# Mutating a nanobody against the toxin YhaV

A helical protein surface poses a mixed chemical problem. Glutamates, lysines and arginines lie among leucines, alanines and methionine, so a binder has to cover the nonpolar patches without stranding a charge away from water or a partner. Here that surface belongs to a bacterial YhaV family toxin from a type II toxin-antitoxin system, and the binder is a nanobody.

Target sequence: MINGWKIFAHPLFLEQVEELMTQVEQLRQKNPKDYKKKNATKRLAAIAKLAFEVIPQDPTRHEYRQGNTLGNDYKHWFRAKFFQQYRLFFRYHQESKIILLAWVNDEDSLNRSQVRRVF

Starting nanobody: QVQLQESGGGLVQAGGSLRLSCAVSGSVSLLTPTGWYRQAPGKQREFVASIGTLGRTIYRDSVKGRFTISRDNAKNTVYLQMNSLKPEDTAVYYCNALSLSIGSSDPFADYWGQGTQVTVSS

Modelled complex:
């Protein structure tokens, strides 16, 4: 638990993070001095910070609300933005103190079929 | 705060087999891939194999089909089964874990075991 919140991850989020971690390992093997400067490594670090530090501080922040972008069935999904184009989607339940991490999108190349498959 | 302890190295004739073990203890963060590197005398340390939290495996091309990495989550132990060993597999084998630390300015932490010697005689 982090800041009183139980953190759960959807299988899609875990697959994305494991794929990104695989890329980071390959970058480290190639250049152990510079891999932390590479895009994949920075994205993984930002995701980890959002998921396990920033969001658990207060998942109810107004800036996470997305209105009706995904339609009425999805307005209770929230997202934390990073690097202008990326969104980490999550839900929370206040009474149970649960945060569910769901997936990350790249808004410059958003794949709406992937989002609807999760739902 | 992660500790890695290798075992299972030794001397074996070419064509033989060994199984390395890496016991993982201490505070393990989420999303910690664990793997094996090796270093022969006078050479740079090189990647051998890794296994991710969801069981995804990666192998160096020269060991594919001969080596198998696996994990026993109940024992928190990673294994490297090495078959059809060749003299060029002779090296010190190191267990490695790349951990994500929460609350750190650098969320990536590398942990290494002490190494175990594998010697393959012709």
């Amino acid at each position: 638990m982090i800041n009183g919140w139980k953190i759960f991850a959807h299988p899609l989020f875990l697959e994305q993070v494991e794929e990104l971690m695989t890329q980071v390992e390959q970058l480290r093997q190639k250049n152990p001095k510079d891999y932390k400067k590479k895009n994949a490594t920075k994205r993984l670090a930002a995701i980890a910070k959002l998921a396990f530090e920033v969001i658990p501080q207060d998942p109810t922040r107004h800036e996470y609300r997305q209105g009706n972008t995904l339609g009425n069935d999805y307005k209770h999904w929230f997202r934390a933005k990073f690097f202008q184009q990326y969104r980490l989607f999550f839900r929370y339940h206040q009474e149970s103190k649960i945060i569910l991490l769901a997936w990350v999108n790249d808004e410059d190349s958003l794949n709406r079929s992937q989002v609807r498959r999760v739902f | 705060q992660v500790q890695l302890q290798e075992s299972g190295g030794g001397l074996v004739q070419a064509g033989g087999s060994l199984r390395l073990s890496c016991a993982v203890s201490g505070s393990v963060s989420l999303l910690t891939p664990t793997g094996w590197y090796r270093q022969a005398p006078g050479k740079q340390r090189e990647f051998v194999a890794s296994i991710g939290t969801l069981g995804r495996t990666i192998y160096r091309d020269s060991v594919k089909g001969r080596f198998t990495i696996s994990r026993d989550n109940a024992k928190n132990t990673v294994y490297l089964q090495m078959n059809s060993l060749k003299p060029e597999d002779t090296a010190v084998y190191y267990c490695n874990a790349l951990s994500l630390s929460i609350g750190s300015s650098d969320p990536f932490a590398d942990y290494w075991g002490q190494g175990t010697q594998v010697t393959v005689s012709s």

All structures and binding outcomes come from computation, and none is measured at the bench. Residues are numbered sequentially along each chain, without an antibody numbering scheme. Every mutation is in the nanobody, and each design is made from and compared with the parent, the best design so far. The first parent is the starting nanobody, which has no reliably predicted position on the target.

## Methionine in place of Leu54

Methionine at this CDR2 position does essentially nothing to predicted binding. One nonpolar side chain replaces another, and neither version docks convincingly. The parent stays.

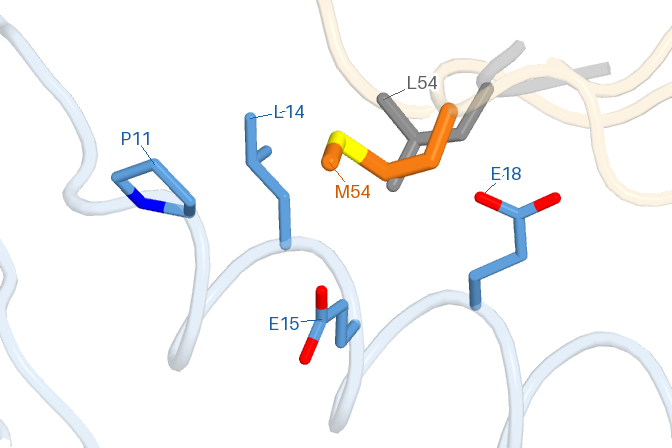
Methionine in place of Leu54 near target Leu14 and Glu18, with the old side chain gray, the new one orange and target residues blue. Here and below, any dashes link polar atoms that lie close in one sampled model; the text goes by what most predictions agree on, which may be fewer bonds.

## Phenylalanine in place of Ser29, threonine in place of Gly52

Predicted affinity rises with this pair, and a defined pose appears. Thr52 in CDR2 lies against target Glu18 and hydrogen-bonds to it, which glycine has no side chain to do. Phe29 in CDR1 makes no consistent contact. The threonine offers the more obvious explanation, but neither mutation is tested alone. Both carry forward in the new parent.

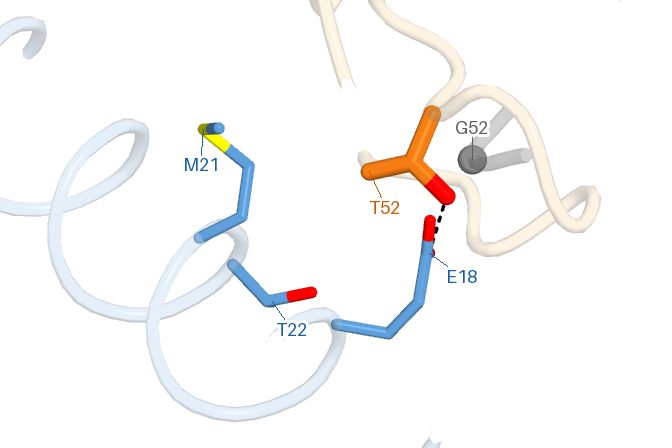
Threonine in place of Gly52, with target Glu18, Met21 and Thr22.

## Phenylalanine in place of Leu54, leucine in place of Ile102, serine in place of Gly103

These mutations make the nanobody less sticky in the prediction. In the parent, Leu54 rests against target Leu14 and Glu18, with a backbone hydrogen bond to the latter. In CDR3, Ile102 meets target Phe52 and Glu53, and Gly103 grazes Glu53. The variant has no dependable pose, so the loss cannot be traced to one mutation.

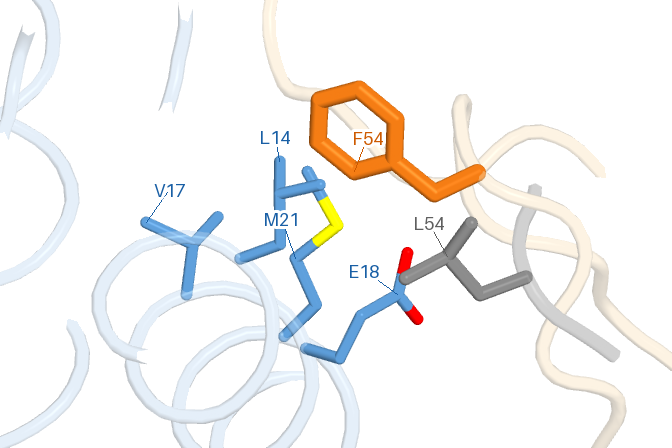
Phenylalanine in place of Leu54, with target Leu14, Val17, Glu18 and Met21.

## Isoleucine in place of Leu54, arginine in place of Asp106

The effect on predicted binding is a large reduction, and the pose becomes uncertain. The parent's Asp106 forms a salt bridge with target Lys36, so arginine would put two positive charges together. That probably costs something, though the isoleucine may contribute.

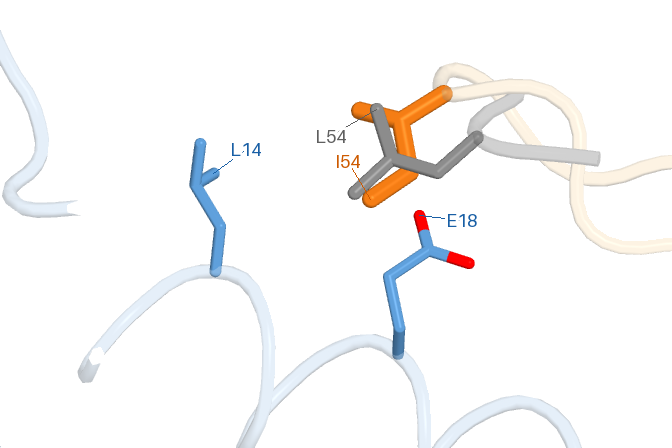
Isoleucine in place of Leu54, with target Leu14 and Glu18.

## Tyrosine in place of Leu54, glutamate in place of Asp106

Computed affinity falls below the parent's, with no trustworthy pose. Glutamate keeps the charge that pairs with target Lys36 but reaches farther, while tyrosine brings a bulky ring to the spot beside target Leu14. Either could disturb the fit.

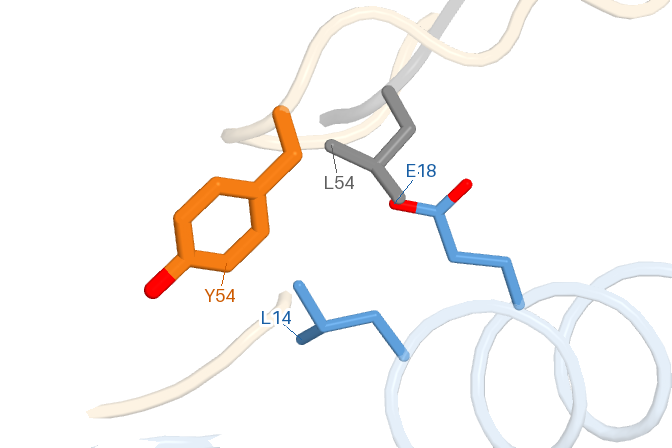
Tyrosine in place of Leu54, with target Leu14 and Glu18.

## Isoleucine in place of Leu54

On its own, isoleucine leaves the nanobody less sticky in the model, again without a settled pose. It matches leucine in size but branches next to the backbone, which may hinder this loop's approach to target Glu18. The steeper fall when Arg106 accompanies it suggests that the charge reversal does harm of its own.

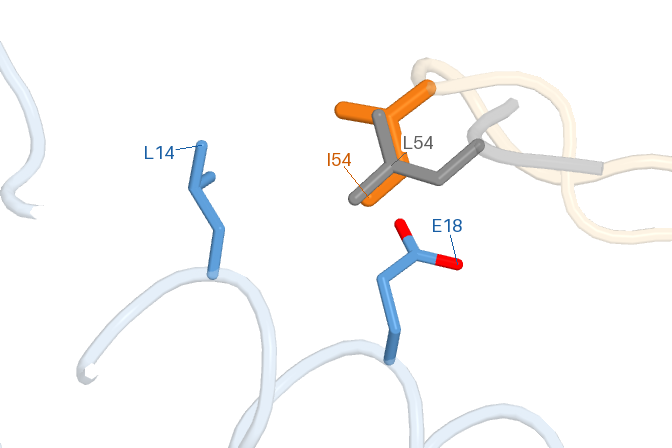
Isoleucine in place of Leu54 as a single mutation, beside target Leu14 and Glu18.

## Glutamine in place of Asn96, glutamine in place of Leu98

These CDR3 mutations do little to predicted binding, although the pose shifts. Asn96 had hydrogen-bonded to target Arg28, and Leu98 had leaned on the same residue. Gln96 finds no lasting partner, while Gln98 hydrogen-bonds to target Glu25. Nanobody Thr32 and Thr53 gain hydrogen bonds to target Glu18, but contacts with target Val17, Met21 and Gln29 are lost. The trade appears even, and the parent stays.

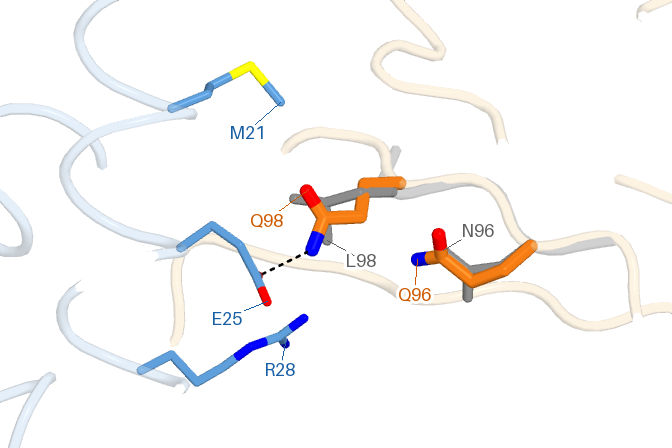
Glutamines in place of Asn96 and Leu98, with the old binder laid onto the new pose near target Met21, Glu25 and Arg28.

## Tyrosine in place of Pro107

Predicted affinity roughly matches the parent's. Proline sits against target Ala45, whereas the longer tyrosine reaches target Lys49. Nanobody Leu30 picks up target Phe52, while Leu31 and Ile102 release target Val17 and Glu53. Contacts move around without evident gain, and the tyrosine is not kept.

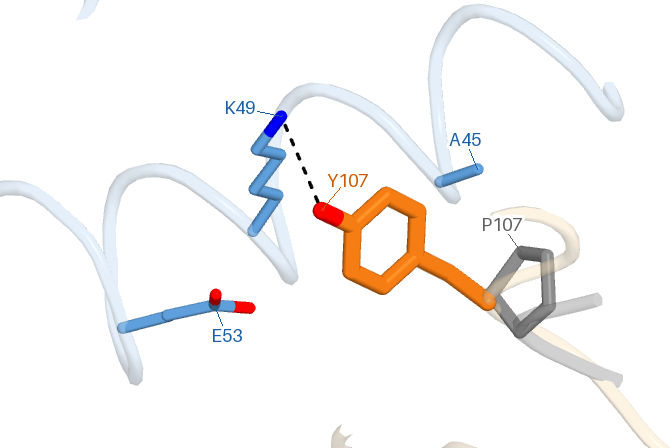
Tyrosine in place of Pro107, with target Ala45, Lys49 and Glu53.

## Histidine in place of Leu54, histidine in place of Gly103

The histidines render the nanobody less sticky in the prediction, and its placement becomes unreliable. One puts a polar ring where leucine met target Leu14. The other replaces a flexible glycine at the edge of target Glu53. Their effects cannot be separated.

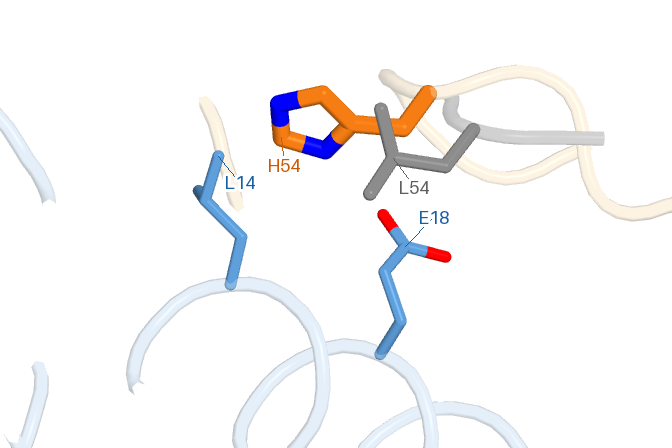
Histidine in place of Leu54, with target Leu14 and Glu18.

## Phenylalanine in place of Leu31

This CDR1 mutation leaves predicted binding about where it was. Leucine touches only target Val17, while the ring spreads across target Phe13, Val17, Met21 and Phe52, and nanobody Leu30 also reaches Phe52. The contacts do not explain why the wider coverage brings no benefit. The parent stays.

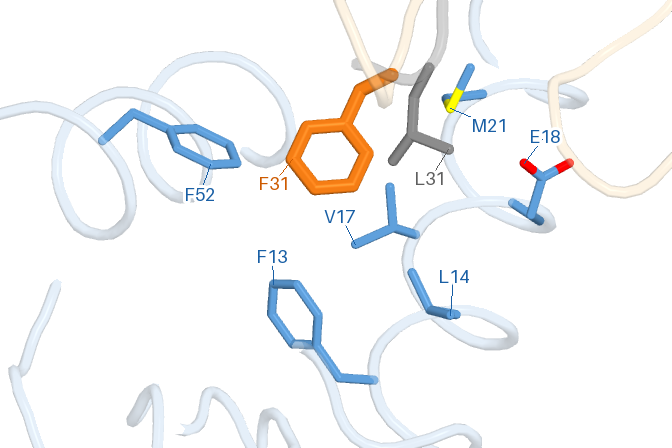
Phenylalanine in place of Leu31, with target Phe13, Val17, Met21 and Phe52.

## Glutamate in place of Leu98

Computed affinity drops sharply, and no credible pose remains. Leu98 lies against target Arg28, so an acid might seem a natural partner. However, target Glu25 is also close enough for glutamine at this position to have bonded to it. Since that neutral side chain is tolerated alongside Gln96, the likely problem is the negative charge, either repelled by Glu25 or partly buried.

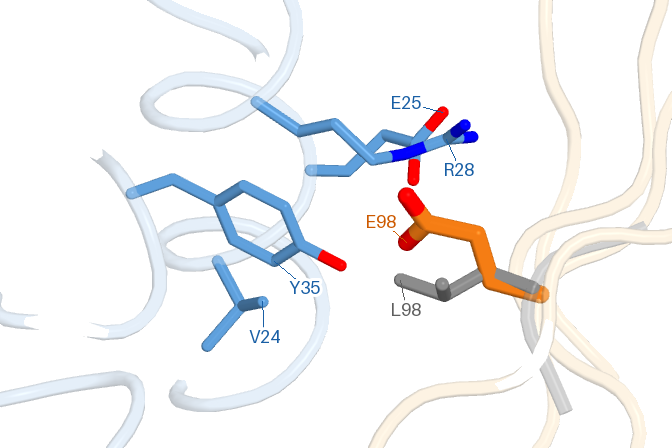
Glutamate in place of Leu98, laid onto the parent's pose near target Val24, Glu25, Arg28 and Tyr35.

## Isoleucine in place of Leu31, isoleucine in place of Leu54

The model finds this nanobody less sticky than the parent and cannot place it with confidence. The leucines had covered target Val17, Leu14 and Glu18. Ile54 alone already lowers predicted binding, so little can be inferred about Ile31.

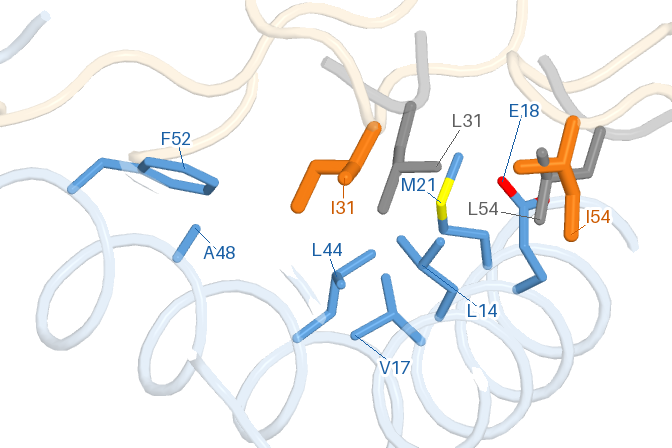
Isoleucines in place of Leu31 and Leu54, with target Leu14, Val17, Glu18 and Met21.

## Alanine in place of Pro33

Alanine in CDR1 improves predicted binding. Proline had rested on target Met21, and alanine instead meets target Glu25. CDR2 adjusts too: Ser50 hydrogen-bonds to Glu25, Thr53 takes up Met21, and the backbone hydrogen bond to target Glu18 passes from Leu54 to Arg56. Nanobody Leu31 leaves target Val17. Removing the rigid ring plausibly lets both loops settle against the helix. This design becomes the parent.

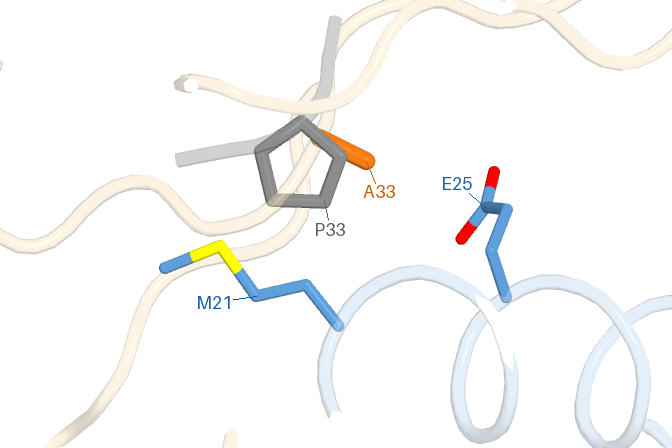
Alanine in place of Pro33, with target Met21 and Glu25.

## Valine in place of Thr32, leucine in place of Ile102, tyrosine in place of Phe108

Predicted affinity increases over the parent's. Val32 swaps a hydroxyl for a methyl, keeping target Met21 and adding target Leu44, both nonpolar partners. Position 102 moves from target Ala48 and Glu53 to Ala48, Lys49 and Phe52. Tyr108 gives up Leu44 but keeps the backbone hydrogen bond to target Lys36 and the contact with target Thr41 and Ala45. It also hydrogen-bonds to the backbone of those last two, using a hydroxyl that phenylalanine lacks.

Elsewhere, nanobody Leu30 gains target Met21, Leu100 moves from Ala48 to Ala45, and Leu54 and Pro107 lose Leu14 and Ala45 respectively. No single mutation can be credited, and all three enter the new parent.

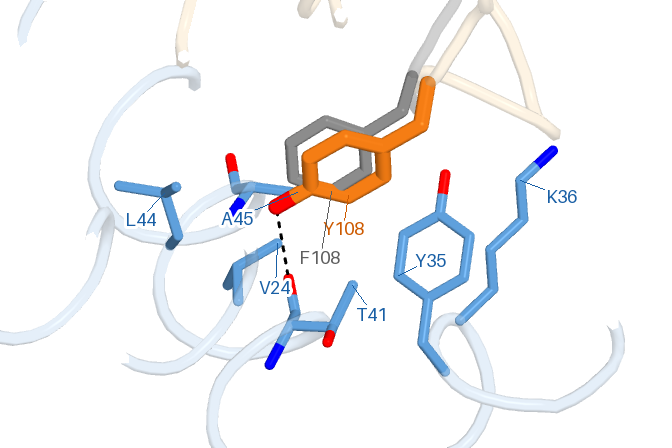
Tyrosine in place of Phe108, with target Lys36, Thr41, Leu44 and Ala45.

## Lysine in place of Arg56, valine in place of Leu98, arginine in place of Tyr108

This combination makes the nanobody far less sticky in the prediction and changes its pose. Arg56 had engaged target Glu18 and Thr22 and formed a salt bridge with Glu19, whereas Lys56 holds nothing steadily. Position 98 leaves target Arg28 and Tyr35 and only brushes Met21. Arg108 forms a salt bridge with target Glu25 and contacts Met21, but it sits near the like-charged Arg28, and the tyrosine's hydrogen bonds are gone. The new ion pair apparently cannot repay these combined losses.

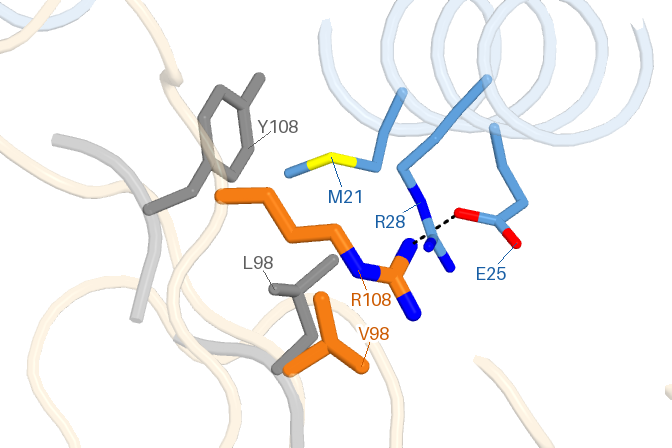
Arginine in place of Tyr108 and valine in place of Leu98, with the old binder laid onto the new pose near target Met21, Glu25 and Arg28.

## Arginine in place of Leu54, lysine in place of Arg56

Together these do essentially nothing to predicted binding. Arg54 lies along target Glu18 as leucine did, without forming a salt bridge. Lys56 retains only target Thr22. Nanobody Ile58 and Leu100 gain contacts, while Leu30 and Thr52 leave target Met21 and Tyr108 loses its bond to target Lys36. The parent stays. The tolerance of Lys56 here suggests that the previous design suffers mainly from its CDR3 mutations.

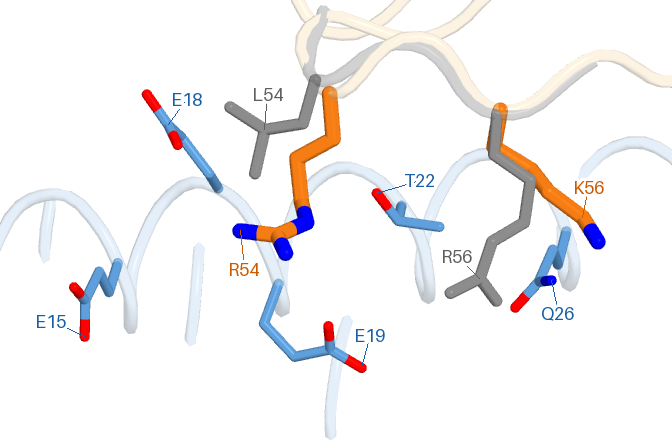
Arginine in place of Leu54 and lysine in place of Arg56, with the old binder laid onto the new pose near target Glu18, Glu19 and Thr22.

## Tyrosine in place of Leu100

Computed affinity decreases. Leucine touches target Ala45, and tyrosine extends over Ala48 and Lys49 as well, hydrogen-bonding to target Glu53. Meanwhile nanobody Leu102 loses Ala48 and Lys49 and picks up Glu53, and Leu54 regains target Leu14. The ring may be crowding out a neighbor that suits this patch better.

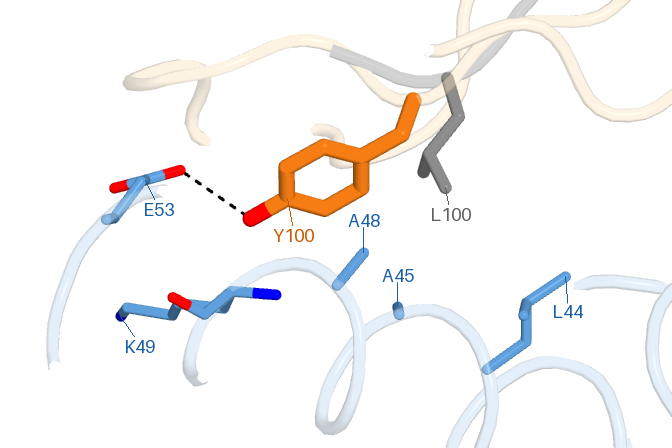
Tyrosine in place of Leu100, with target Ala45, Ala48, Lys49 and Glu53.

## Phenylalanine in place of Leu54

In the model, this mutation renders the nanobody no more or less sticky. The ring adds target Val17 and Met21 to leucine's contact with Glu18, and nanobody Leu100 gains target Leu44, but Arg56 loses its backbone hydrogen bond to Glu18. The earlier loss involving Phe54 may therefore reflect its companion mutations or that different parent. The mutation is not kept.

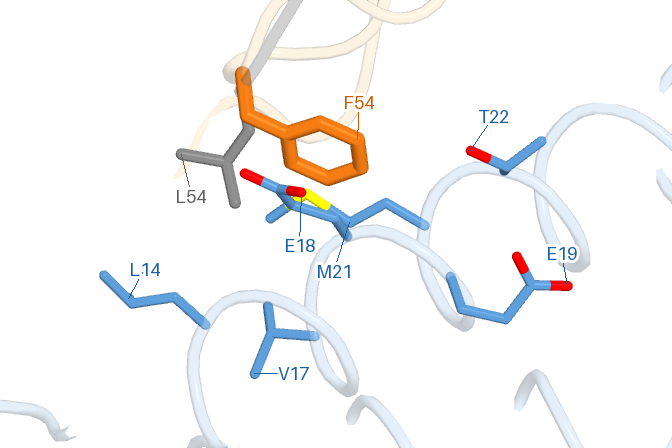
Phenylalanine in place of Leu54, with target Val17, Glu18 and Met21.

## The resulting design

The best design overall carries Phe29, Val32, Ala33, Thr52, Leu102 and Tyr108. It is predicted to bind far better than the starting nanobody, with moderate confidence in the modelled interface.

Final nanobody: QVQLQESGGGLVQAGGSLRLSCAVSGSVFLLVATGWYRQAPGKQREFVASITTLGRTIYRDSVKGRFTISRDNAKNTVYLQMNSLKPEDTAVYYCNALSLSLGSSDPYADYWGQGTQVTVSS

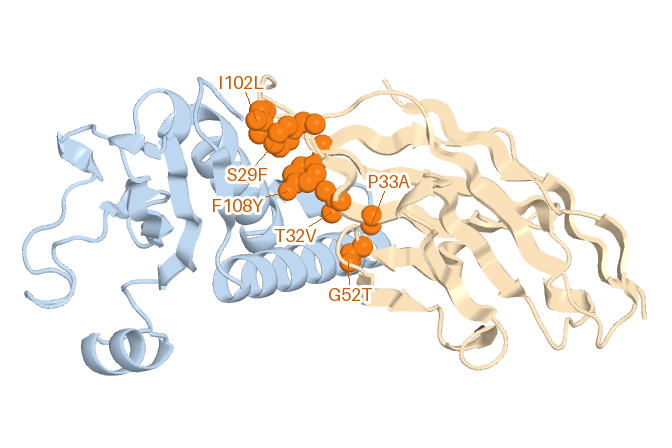
The final complex, with the target pale blue, the nanobody pale orange and side chains that differ from the start as orange spheres.

## What this target wants from a binder

The predictions favor modestly sized side chains around target Met21, supplied by nanobody Leu30, Val32, Thr52 and Thr53. Beside them, they favor alanine over proline at position 33, with Ser50 hydrogen-bonding to target Glu25. On the target helix running from Thr41 to Phe52, the favored design uses leucines at 100 and 102 and phenylalanine at 29 for nonpolar cover, and tyrosine at 108 to combine packing with hydrogen bonds to the target backbone.

Among the polar contacts, the model retains nanobody Asp106 opposite target Lys36, and Asn96 and Asp110 at target Arg28, with Leu98 lying alongside. Nanobody Arg56 pairs with target Glu19, though that salt bridge appears dispensable.

The predictions disfavor glutamate at nanobody position 98, tyrosine at 100, isoleucine at 54 in the parent where it is tried, and probably a positive charge at 106. Larger rings at 31, 54 or 107 bring no computed gain, so extra contact alone is a poor guide to improvement on this surface.